# Fitting a minibinder to an acidic, aromatic surface

How can a small protein cover exposed aromatic rings while accommodating the carboxylates beside them? This site on a DUF2528 family protein poses that problem: its tryptophans and phenylalanines offer nonpolar packing, while its aspartates and glutamates need water or polar partners. Every structure and binding outcome here is computed, and none is measured.

Target sequence: MKLFHTSPNKIEKVSKFGNFDDCLFFSTNVYEMSACETITYSIDAEEMRFIEACDLHDDQVISEIAERFGIDLDDAESLLDGSDSVWNHDFGDADADWFIQARRGECAKKMGFDGCEDHDEQGAVFIIHMFGRESILVKE

Starting minibinder, 74 residues: GYIDVEVEIEMEIPDAKEVIKKIQEKAEEAAKEFGLTKETKENLIKRLLRFAEPFFRGGEPFSFTLKFRVPNLN

Predicted structure:
């Protein structure tokens, strides 16, 4: 299974603690865009293990979400696994949504997976841990 | 059917919090202009966040326009 990531810059190393922790987003299709200059990378994900967001569960990640939003653990778990949306809450905004996406990557890693599979209206997207394995990126 | 939505993001000095705020502002504008449902707007924001993240890592000025094809459910 071939997955794609488009970047404005050459990727030599992925930060362990970057703006999206140690993860990159991948998709089954290259997103349609008009940007000045970008580099499209691919990876062969045939041997990778993914967990779907709906199956995510980790007590520490759930506690982080509960603390961040001031909600109980059951509500936090529902946000993590996607049975509820941040947009159904008073705190719902793009920043809250970003926080949940990052926590899904963290949770998948804690559960022993290479990444988390999620979806949008254009198909499957994957949050994949890339720190220390940047060499699998193939410039297209 | 589908409708085409274009979102332009331009940042002189990228900061993740400011880019995230800009994404939400632009998605709200698009939702008003095209009459998007709440769910479609939320999905648009999610896609914009996923797409824009690589642009934060450079810390350099950037400009991009994203074109999305979203379902027209109304």
């Amino acid at each position: 299974m071939k997955l794609f990531h488009t970047s404005p810059n050459k990727i030599e190393k992925v930060s362990k603690f970057g703006n999206f922790d140690d993860c990159l987003f991948f998709s089954t299709n290259v997103y349609e865009m008009s940007a000045c200059e970008t580099i499209t990378y691919s990876i062969d994900a045939e041997e990778m293990r993914f967990i779907e967001a709906c199956d995510l569960h980790d007590d520490q990640v759930i506690s982080e979400i509960a603390e961040r939003f001031g909600i109980d653990l059951d509500d936090a778990e529902s946000l993590l696994d996607g049975s509820d949306s941040v947009w159904n809450h008073d705190f719902g905004d793009a920043d809250a949504d970003w926080f949940i996406q990052a926590r899904r990557g963290e949770c998948a890693k804690k559960m022993g997976f290479d990444g988390c599979e999620d979806h949008d209206e254009q198909g499957a997207v994957f949050i994949i841990h890339m720190f220390g394995r940047e060499s699998i990126l193939v410039k297209e | 059917g589908y409708i085409d939505v274009e979102v332009e993001i331009e940042m002189e000095i990228p900061d993740a919090k400011e880019v995230i705020k800009k994404i939400q502002e632009k998605a709200e504008e698009a939702a008003k202009e095209f009459g998007l449902t709440k769910e479609t707007k939320e999905n648009l924001i999610k896609r914009l966040l996923r797409f824009a993240e690589p642009f934060f890592r450079g810390g350099e000025p950037f400009s991009f326009t994203l074109k999305f094809r979203v379902p027209n459910l109304n």

Each round compares a variant with the baseline, the best design so far. Substitutions are always in the binder, and they carry forward only when the variant ranks better.

## The helical face

Round 1. What does Gln24→Tyr/Asn43→Arg do? In helix 1, Gln24 lies against target Asp93 and Ala94, hydrogen-bonding to the latter's backbone. In helix 2, Asn43 only grazes target Glu121.

Prediction: The variant ranks worse. Tyr24 keeps the hydrogen bond and meets target Trp87, while Arg43 forms a salt bridge with Glu121. However, the binder shifts, and its Ile20 and Ile45 lose some packing, which may outweigh the new charge pair.

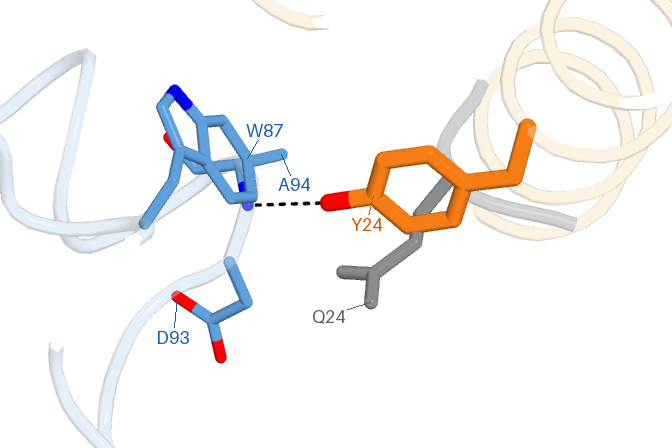
Gln24→Tyr beside target Trp87, Asp93 and Ala94, with the old side chain gray, the new one orange and target residues blue. Here and below, any dashes link polar atoms that lie close in one sampled model; the text counts only contacts that most of the models share.

Round 2. How does Phe51→Val fare? The helix 2 phenylalanine rests against target Tyr31 and Met33.

Prediction: Predicted affinity rises, and Val51 enters the baseline. Valine keeps both partners, while binder Ala16, Phe55 and Phe56 gain contacts. The smaller side chain probably lets the surrounding surface settle closer.

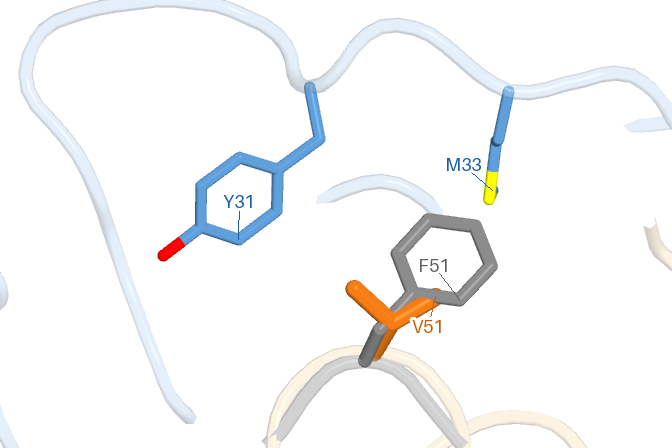
Phe51→Val with target Tyr31 and Met33.

Round 3. What follows from Ile20→Val/Glu60→Asp? Ile20, in helix 1, touches target Ala94, Asp95 and Trp98, whereas Glu60 sits in a loop with no lasting target contact.

Prediction: The ranking is about the same. Val20 keeps Ala94 and Asp95 but loses Trp98, as does binder Phe56, and Asp60 remains unengaged. The lost packing appears dispensable.

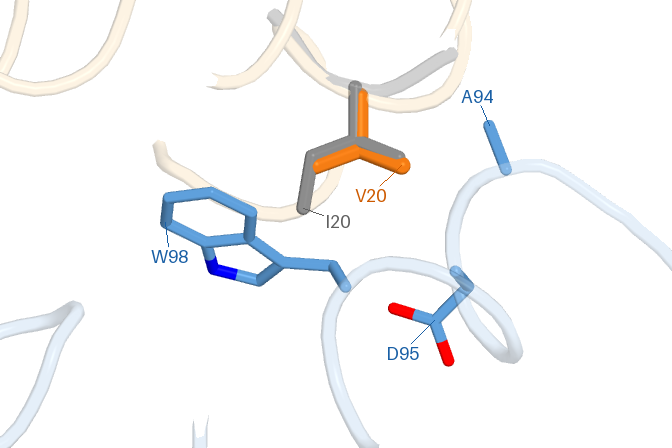
Ile20→Val with target Ala94, Asp95 and Trp98.

Round 4. Does Glu53→Asp matter, where helix 2 meets target Phe20 and Trp98?

Prediction: It is predicted to be harmless, though it is not retained. Asp53 reaches the same rings, suggesting that the extra methylene contributes little. Binder Lys46 trades its salt bridge with target Asp97 for contact with target Gln101.

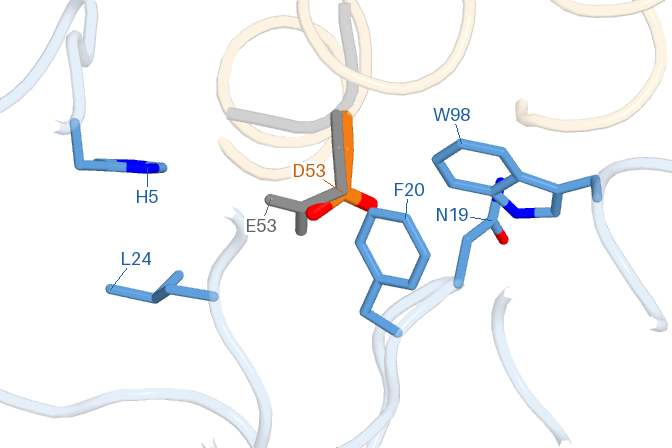
Glu53→Asp near target Asn19, Phe20 and Trp98.

Round 5. What does Ile20→Val do alone, trimming the side chain that touches target Ala94, Asp95 and Trp98?

Prediction: Predicted affinity holds roughly steady. Valine again falls short of Trp98, and binder Arg57 gains a hydrogen bond to target His5. Position 20 seems not to need isoleucine's bulk.

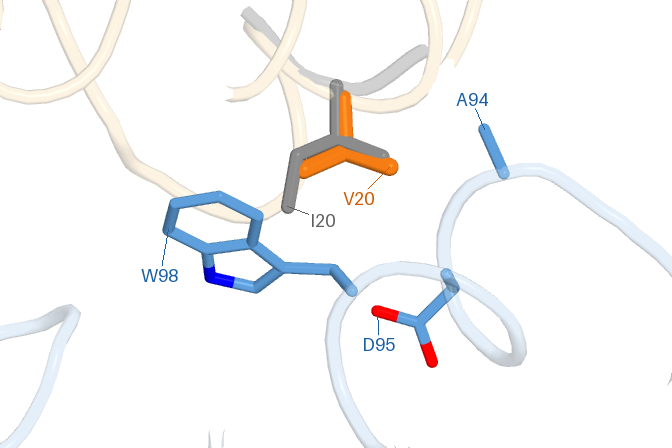
Ile20→Val beside target Ala94, Asp95 and Trp98.

Round 6. What about Lys38→Ile/Leu49→Arg in helix 2? Lys38 hydrogen-bonds to the backbone of target Trp87, and Leu49 sits against target Asp97 and Trp98.

Prediction: The predicted effect is strongly negative. Ile38 has no stable partner, and Arg49 forms a salt bridge with Asp97 while binder Lys46 loses its own. Placing a charge where leucine covered tryptophan may cost hydration for little return, though this pair does not separate the substitutions.

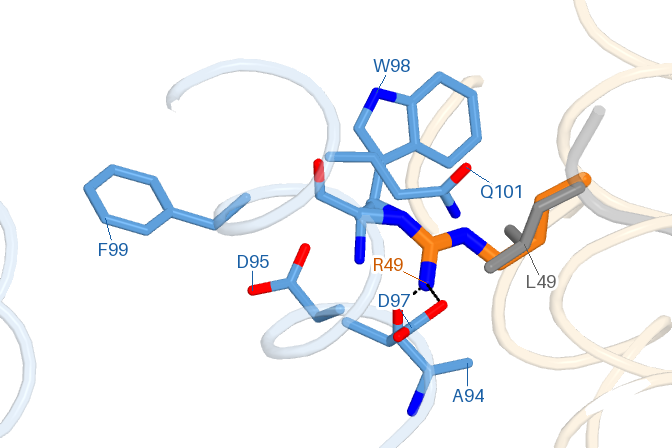
Leu49→Arg among target Ala94, Asp97, Trp98 and Gln101.

## The helices and the neighboring strand

Round 7. How does Ile20→Ala/Phe68→Tyr compare? Ile20 contacts target Ala94, Asp95 and Trp98, while Phe68, on strand 2, leans on target Glu121.

Prediction: It outperforms the baseline in silico, and both substitutions carry forward. Ala20 keeps Ala94 and Asp95. Tyr68 lies along target Asp120, Glu121 and Gln122 and hydrogen-bonds to Glu121, including its backbone, while binder Thr40 also bonds to that glutamate. A hydroxyl plausibly suits this polar loop, but neither substitution can take sole credit.

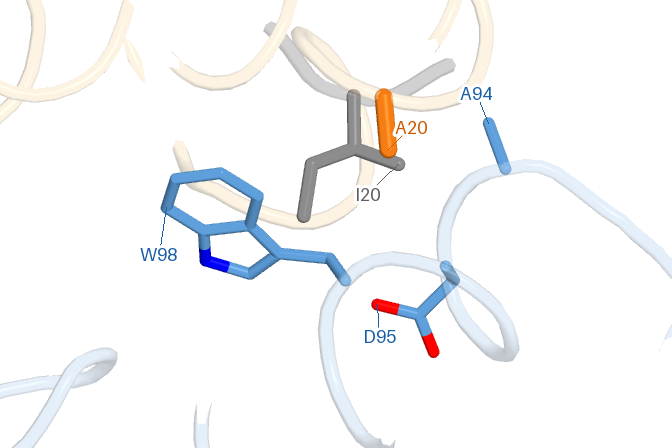
Ile20→Ala with target Ala94, Asp95 and Trp98.

Round 8. What happens with Arg47→Leu/Pro54→Leu in helix 2? Arg47 touches target Tyr31 and Gln122 and pairs with target Asp120. Pro54 rests on target His5 and Ser7.

Prediction: Predicted affinity falls. Leu47 retains only Gln122. Leu54 meets target Phe25, Phe26, Ser27 and Tyr31 and makes a backbone hydrogen bond with target Thr6. The binder moves, and contacts lost at its positions 24, 38 and 40 may cost more than the new packing supplies.

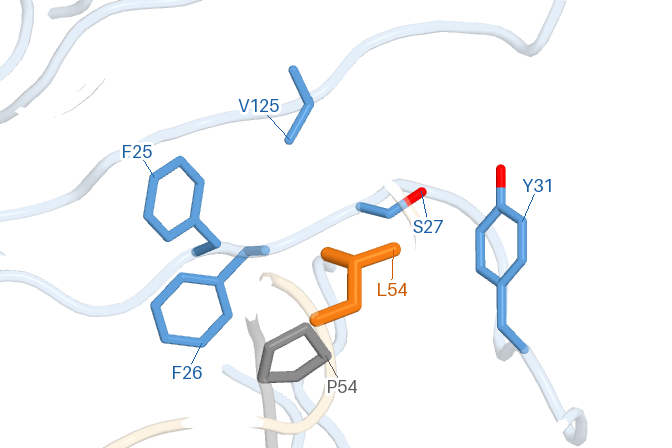
Pro54→Leu near target Phe25, Phe26 and Tyr31, with the old binder laid onto the new pose.

Round 9. Where does Ala20→Asn/Pro54→Gln lead? Ala20 lies against target Ala94 and Asp95, and Pro54 against target His5 and Ser7.

Prediction: The pair is predicted to be harmful. Asn20 hydrogen-bonds to Asp95 and Gln54 to His5, but binder Ile45 and Phe64 lose packing and binder Arg50 loses a salt bridge. These amides may fit less snugly, and their bonds may merely replace bonds to water.

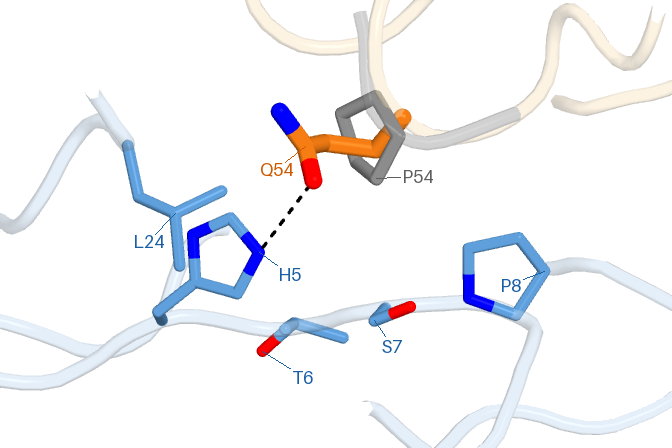
Pro54→Gln with target His5, Ser7 and Pro8.

Round 10. What is the effect of Glu53→Asp/Phe56→Leu in helix 2? Glu53 contacts target Phe20 and Trp98, while Phe56 only brushes target Asn19.

Prediction: The variant ranks better and becomes the baseline. Asp53 keeps Phe20, Leu56 reaches Trp98, and binder Lys17 gains a salt bridge with target Asp95 while nearing the like-charged target Arg68. Since Asp53 alone is neutral on an earlier baseline, leucine's fit against tryptophan is the likelier explanation.

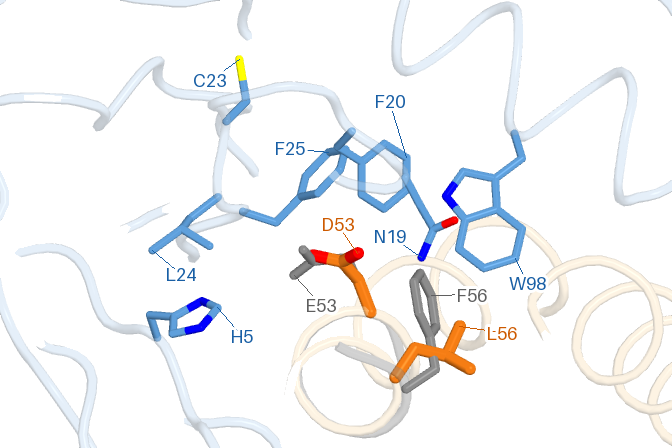
Glu53→Asp/Phe56→Leu near target Asn19, Phe20 and Trp98.

## Charged side chains along the helices

Round 11. What comes of Lys17→Leu/Glu42→Met? Lys17, in helix 1, pairs with target Asp95 near target Arg68. Glu42, in helix 2, lies on target Trp87.

Prediction: The predicted effect is neutral. Leu17 still touches Asp95, and Met42 still touches Trp87. Losing an attraction and a repulsion together may roughly cancel.

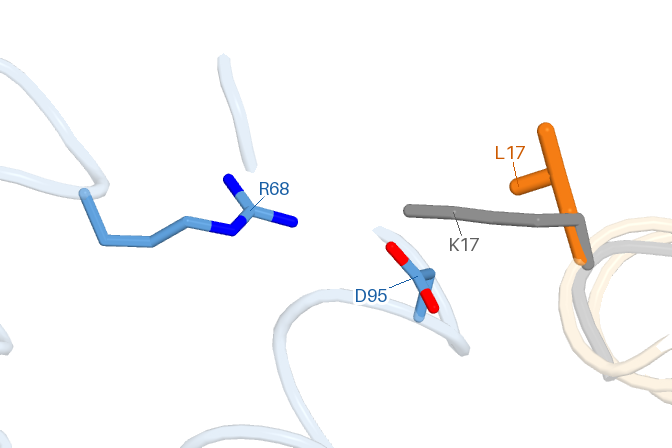
Lys17→Leu with target Arg68 and Asp95.

Round 12. How does Lys38→Ser rank, given that the lysine now hydrogen-bonds to target Asn88?

Prediction: It ranks about level with the baseline. Ser38 makes no persistent contact, so the lysine's bond appears to add little. This also points toward Arg49 as the larger problem in round 6.

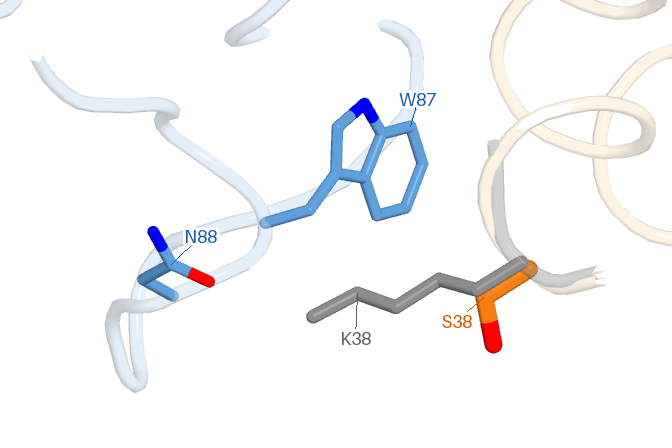
Lys38→Ser beside target Trp87 and Asn88.

Round 13. What does Arg47→His do? The arginine lies against target Tyr31 and Gln122 and forms a salt bridge with target Asp120.

Prediction: Predicted affinity hardly moves. Histidine keeps the packing without the salt bridge, and binder Tyr68 loses some contact with the acidic loop. Covering Tyr31 and Gln122 may matter more here than charge.

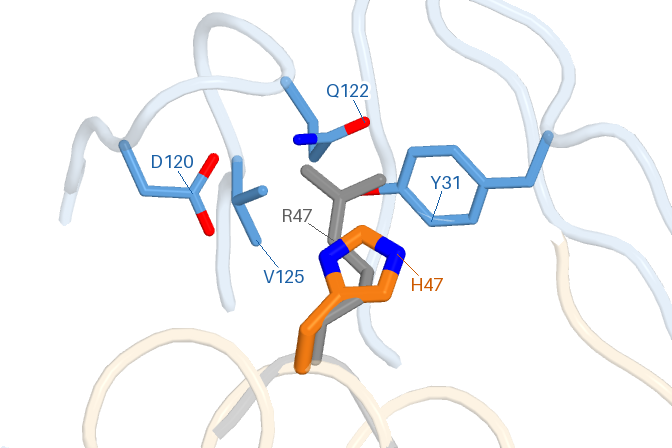
Arg47→His with target Tyr31, Asp120 and Gln122.

Round 14. And Glu42→Asp, which shortens the side chain resting on target Trp87?

Prediction: The substitution is predicted to be harmless. Asp42 still reaches the ring, as glutamate and methionine do, suggesting that this contact is undemanding about length and charge.

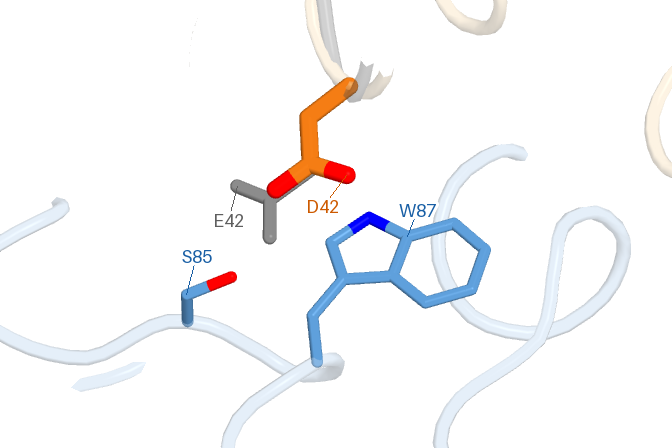
Glu42→Asp near target Ser85 and Trp87.

## The end of helix 2 and the surrounding polar contacts

Round 15. How does Arg50→Lys/Leu56→Pro fare? In helix 2, Arg50 touches target Phe25, hydrogen-bonds to target Gln101 and pairs with target Asp118 and Asp120. Leu56 covers target Trp98.

Prediction: The variant underperforms in silico. Lys50 keeps Phe25 and Gln101 and touches target Val125, but lacks the salt bridges. Pro56 loses steady contact, and binder Lys17 parts from target Asp95. Proline may both remove useful packing and disturb the helix, although its share is not isolated.

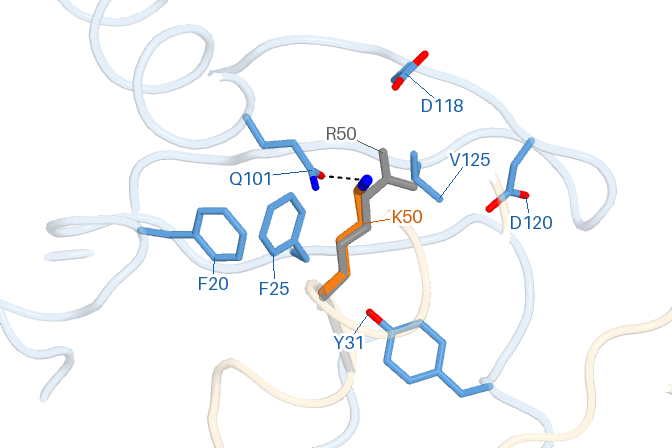
Arg50→Lys among target Phe25, Gln101, Asp118 and Asp120.

Round 16. What follows from Lys38→Met/Arg69→Asn? Lys38 bonds to target Asn88, while Arg69, on strand 2, hydrogen-bonds through its backbone to target Gln122.

Prediction: The ranking is essentially unchanged. Met38 finds no regular partner, and Asn69 preserves the bond to Gln122, presumably because a backbone interaction can survive a change of side chain.

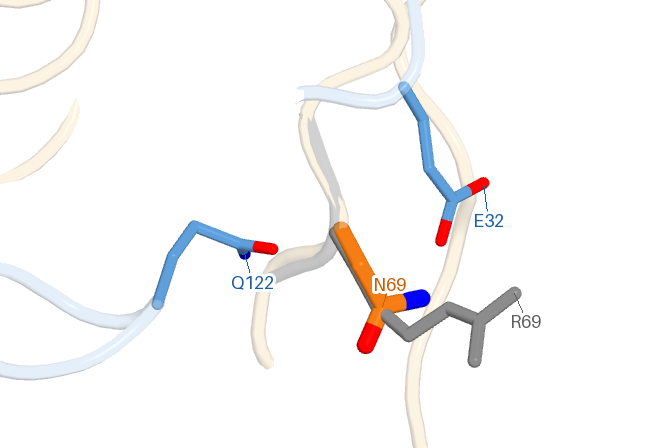
Arg69→Asn with target Glu32 and Gln122.

Round 17. What happens with Asp53→Pro/Phe55→Met in helix 2? Asp53 touches target Phe20, and Phe55 nestles against target Pro8, Met33 and Ala35.

Prediction: Predicted affinity falls sharply. Both positions leave their partners, with Pro53 meeting Pro8 and Met55 meeting target Lys13, and distant contacts at binder positions 17, 24 and 38 disappear. Proline lacks a backbone hydrogen-bond donor and may distort the helix, while removing the aromatic ring may loosen an anchor. Either or both could be responsible.

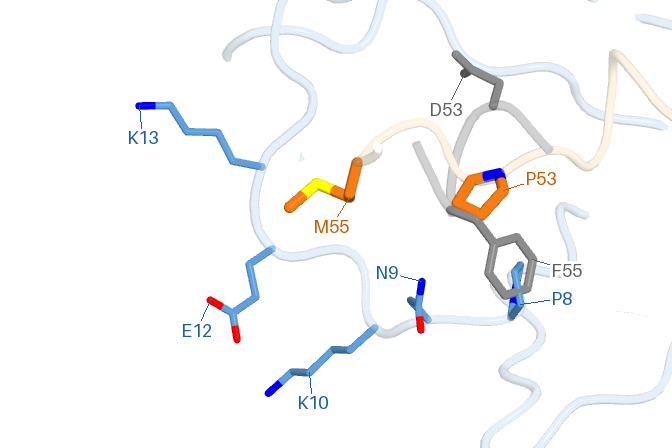
Asp53→Pro/Phe55→Met near target Pro8 and Lys13, with the old binder laid onto the new pose.

Round 18. What does the charge reversal Arg50→Glu do? The arginine contacts target Phe25 and Gln101 and forms salt bridges with target Asp118 and Asp120.

Prediction: The predicted effect is about neutral. Glu50 lies against Phe25 and Gln101, while binder Lys46 switches from target Asp97 to Asp118, perhaps compensating. Arginine's salt bridges thus seem dispensable, which makes Pro56 the stronger suspect in round 15.

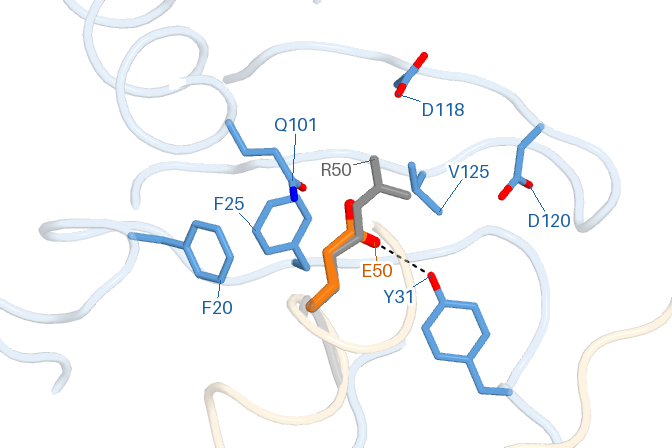
Arg50→Glu among target Phe25, Gln101, Asp118 and Asp120.

Round 19. How does Gln24→Lys compare? This helix 1 glutamine touches target Trp87 and Asp93 and bonds to the backbone of target Ala94.

Prediction: The two designs rank much alike. Lys24 keeps Trp87 and pairs with Asp93, but the bond to Ala94 goes, as does the salt bridge between binder Lys17 and target Asp95. The gains and losses plausibly balance.

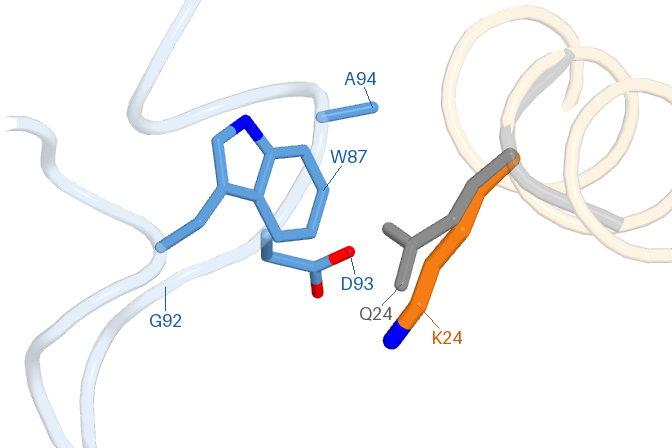
Gln24→Lys with target Trp87, Asp93 and Ala94.

## The whole interface

The best design is the round 10 variant, carrying Ile20→Ala/Phe51→Val/Glu53→Asp/Phe56→Leu/Phe68→Tyr. It ranks far better than the start, and its interface is predicted with confidence.

Final sequence: GYIDVEVEIEMEIPDAKEVAKKIQEKAEEAAKEFGLTKETKENLIKRLLRVADPFLRGGEPFSFTLKYRVPNLN

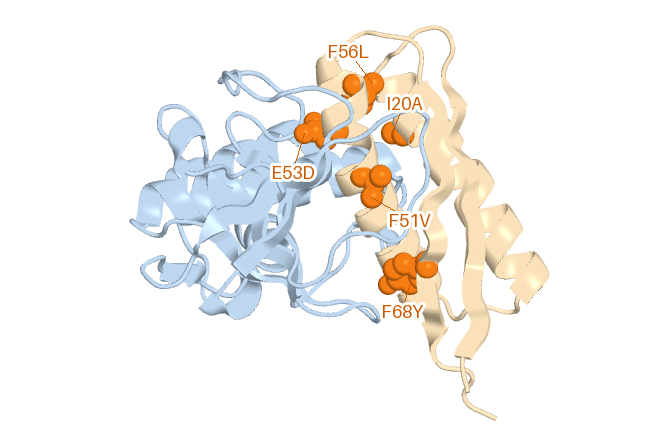
The final complex, with the target pale blue, the binder pale orange and side chains that differ from the start as orange spheres.

What does this target want from a binder? The predictions favor a helical face with nonpolar side chains of suitable size. Binder Ile45, Leu49 and Leu56 cover the patch formed by target Trp87, Ala94 and Trp98, where alanine suffices at binder position 20. The clearest single preference is valine over phenylalanine at binder position 51, against target Tyr31 and Met33. Beside it, the best design keeps a compact Pro54 and an aromatic Phe55, both touching target Pro8.

On strand 2, the favored design offers Tyr68 as a hydrogen-bond donor to target Glu121, while binder Thr65 and Lys67 pair backbone to backbone with target Ser34 and Glu32. Charge appears less decisive than the acidic surface suggests, since binder positions 17, 24, 38, 42, 47, 50 and 69 all tolerate a change in it.

The predictions disfavor variants with arginine at binder position 49, proline at 53 or 56, larger replacements for Pro54, or the bulky Tyr24 and Arg43 combination, although each warning rests on paired substitutions. They favor preserving the fit of the helices over adding a salt bridge or hydrogen bond that disturbs it.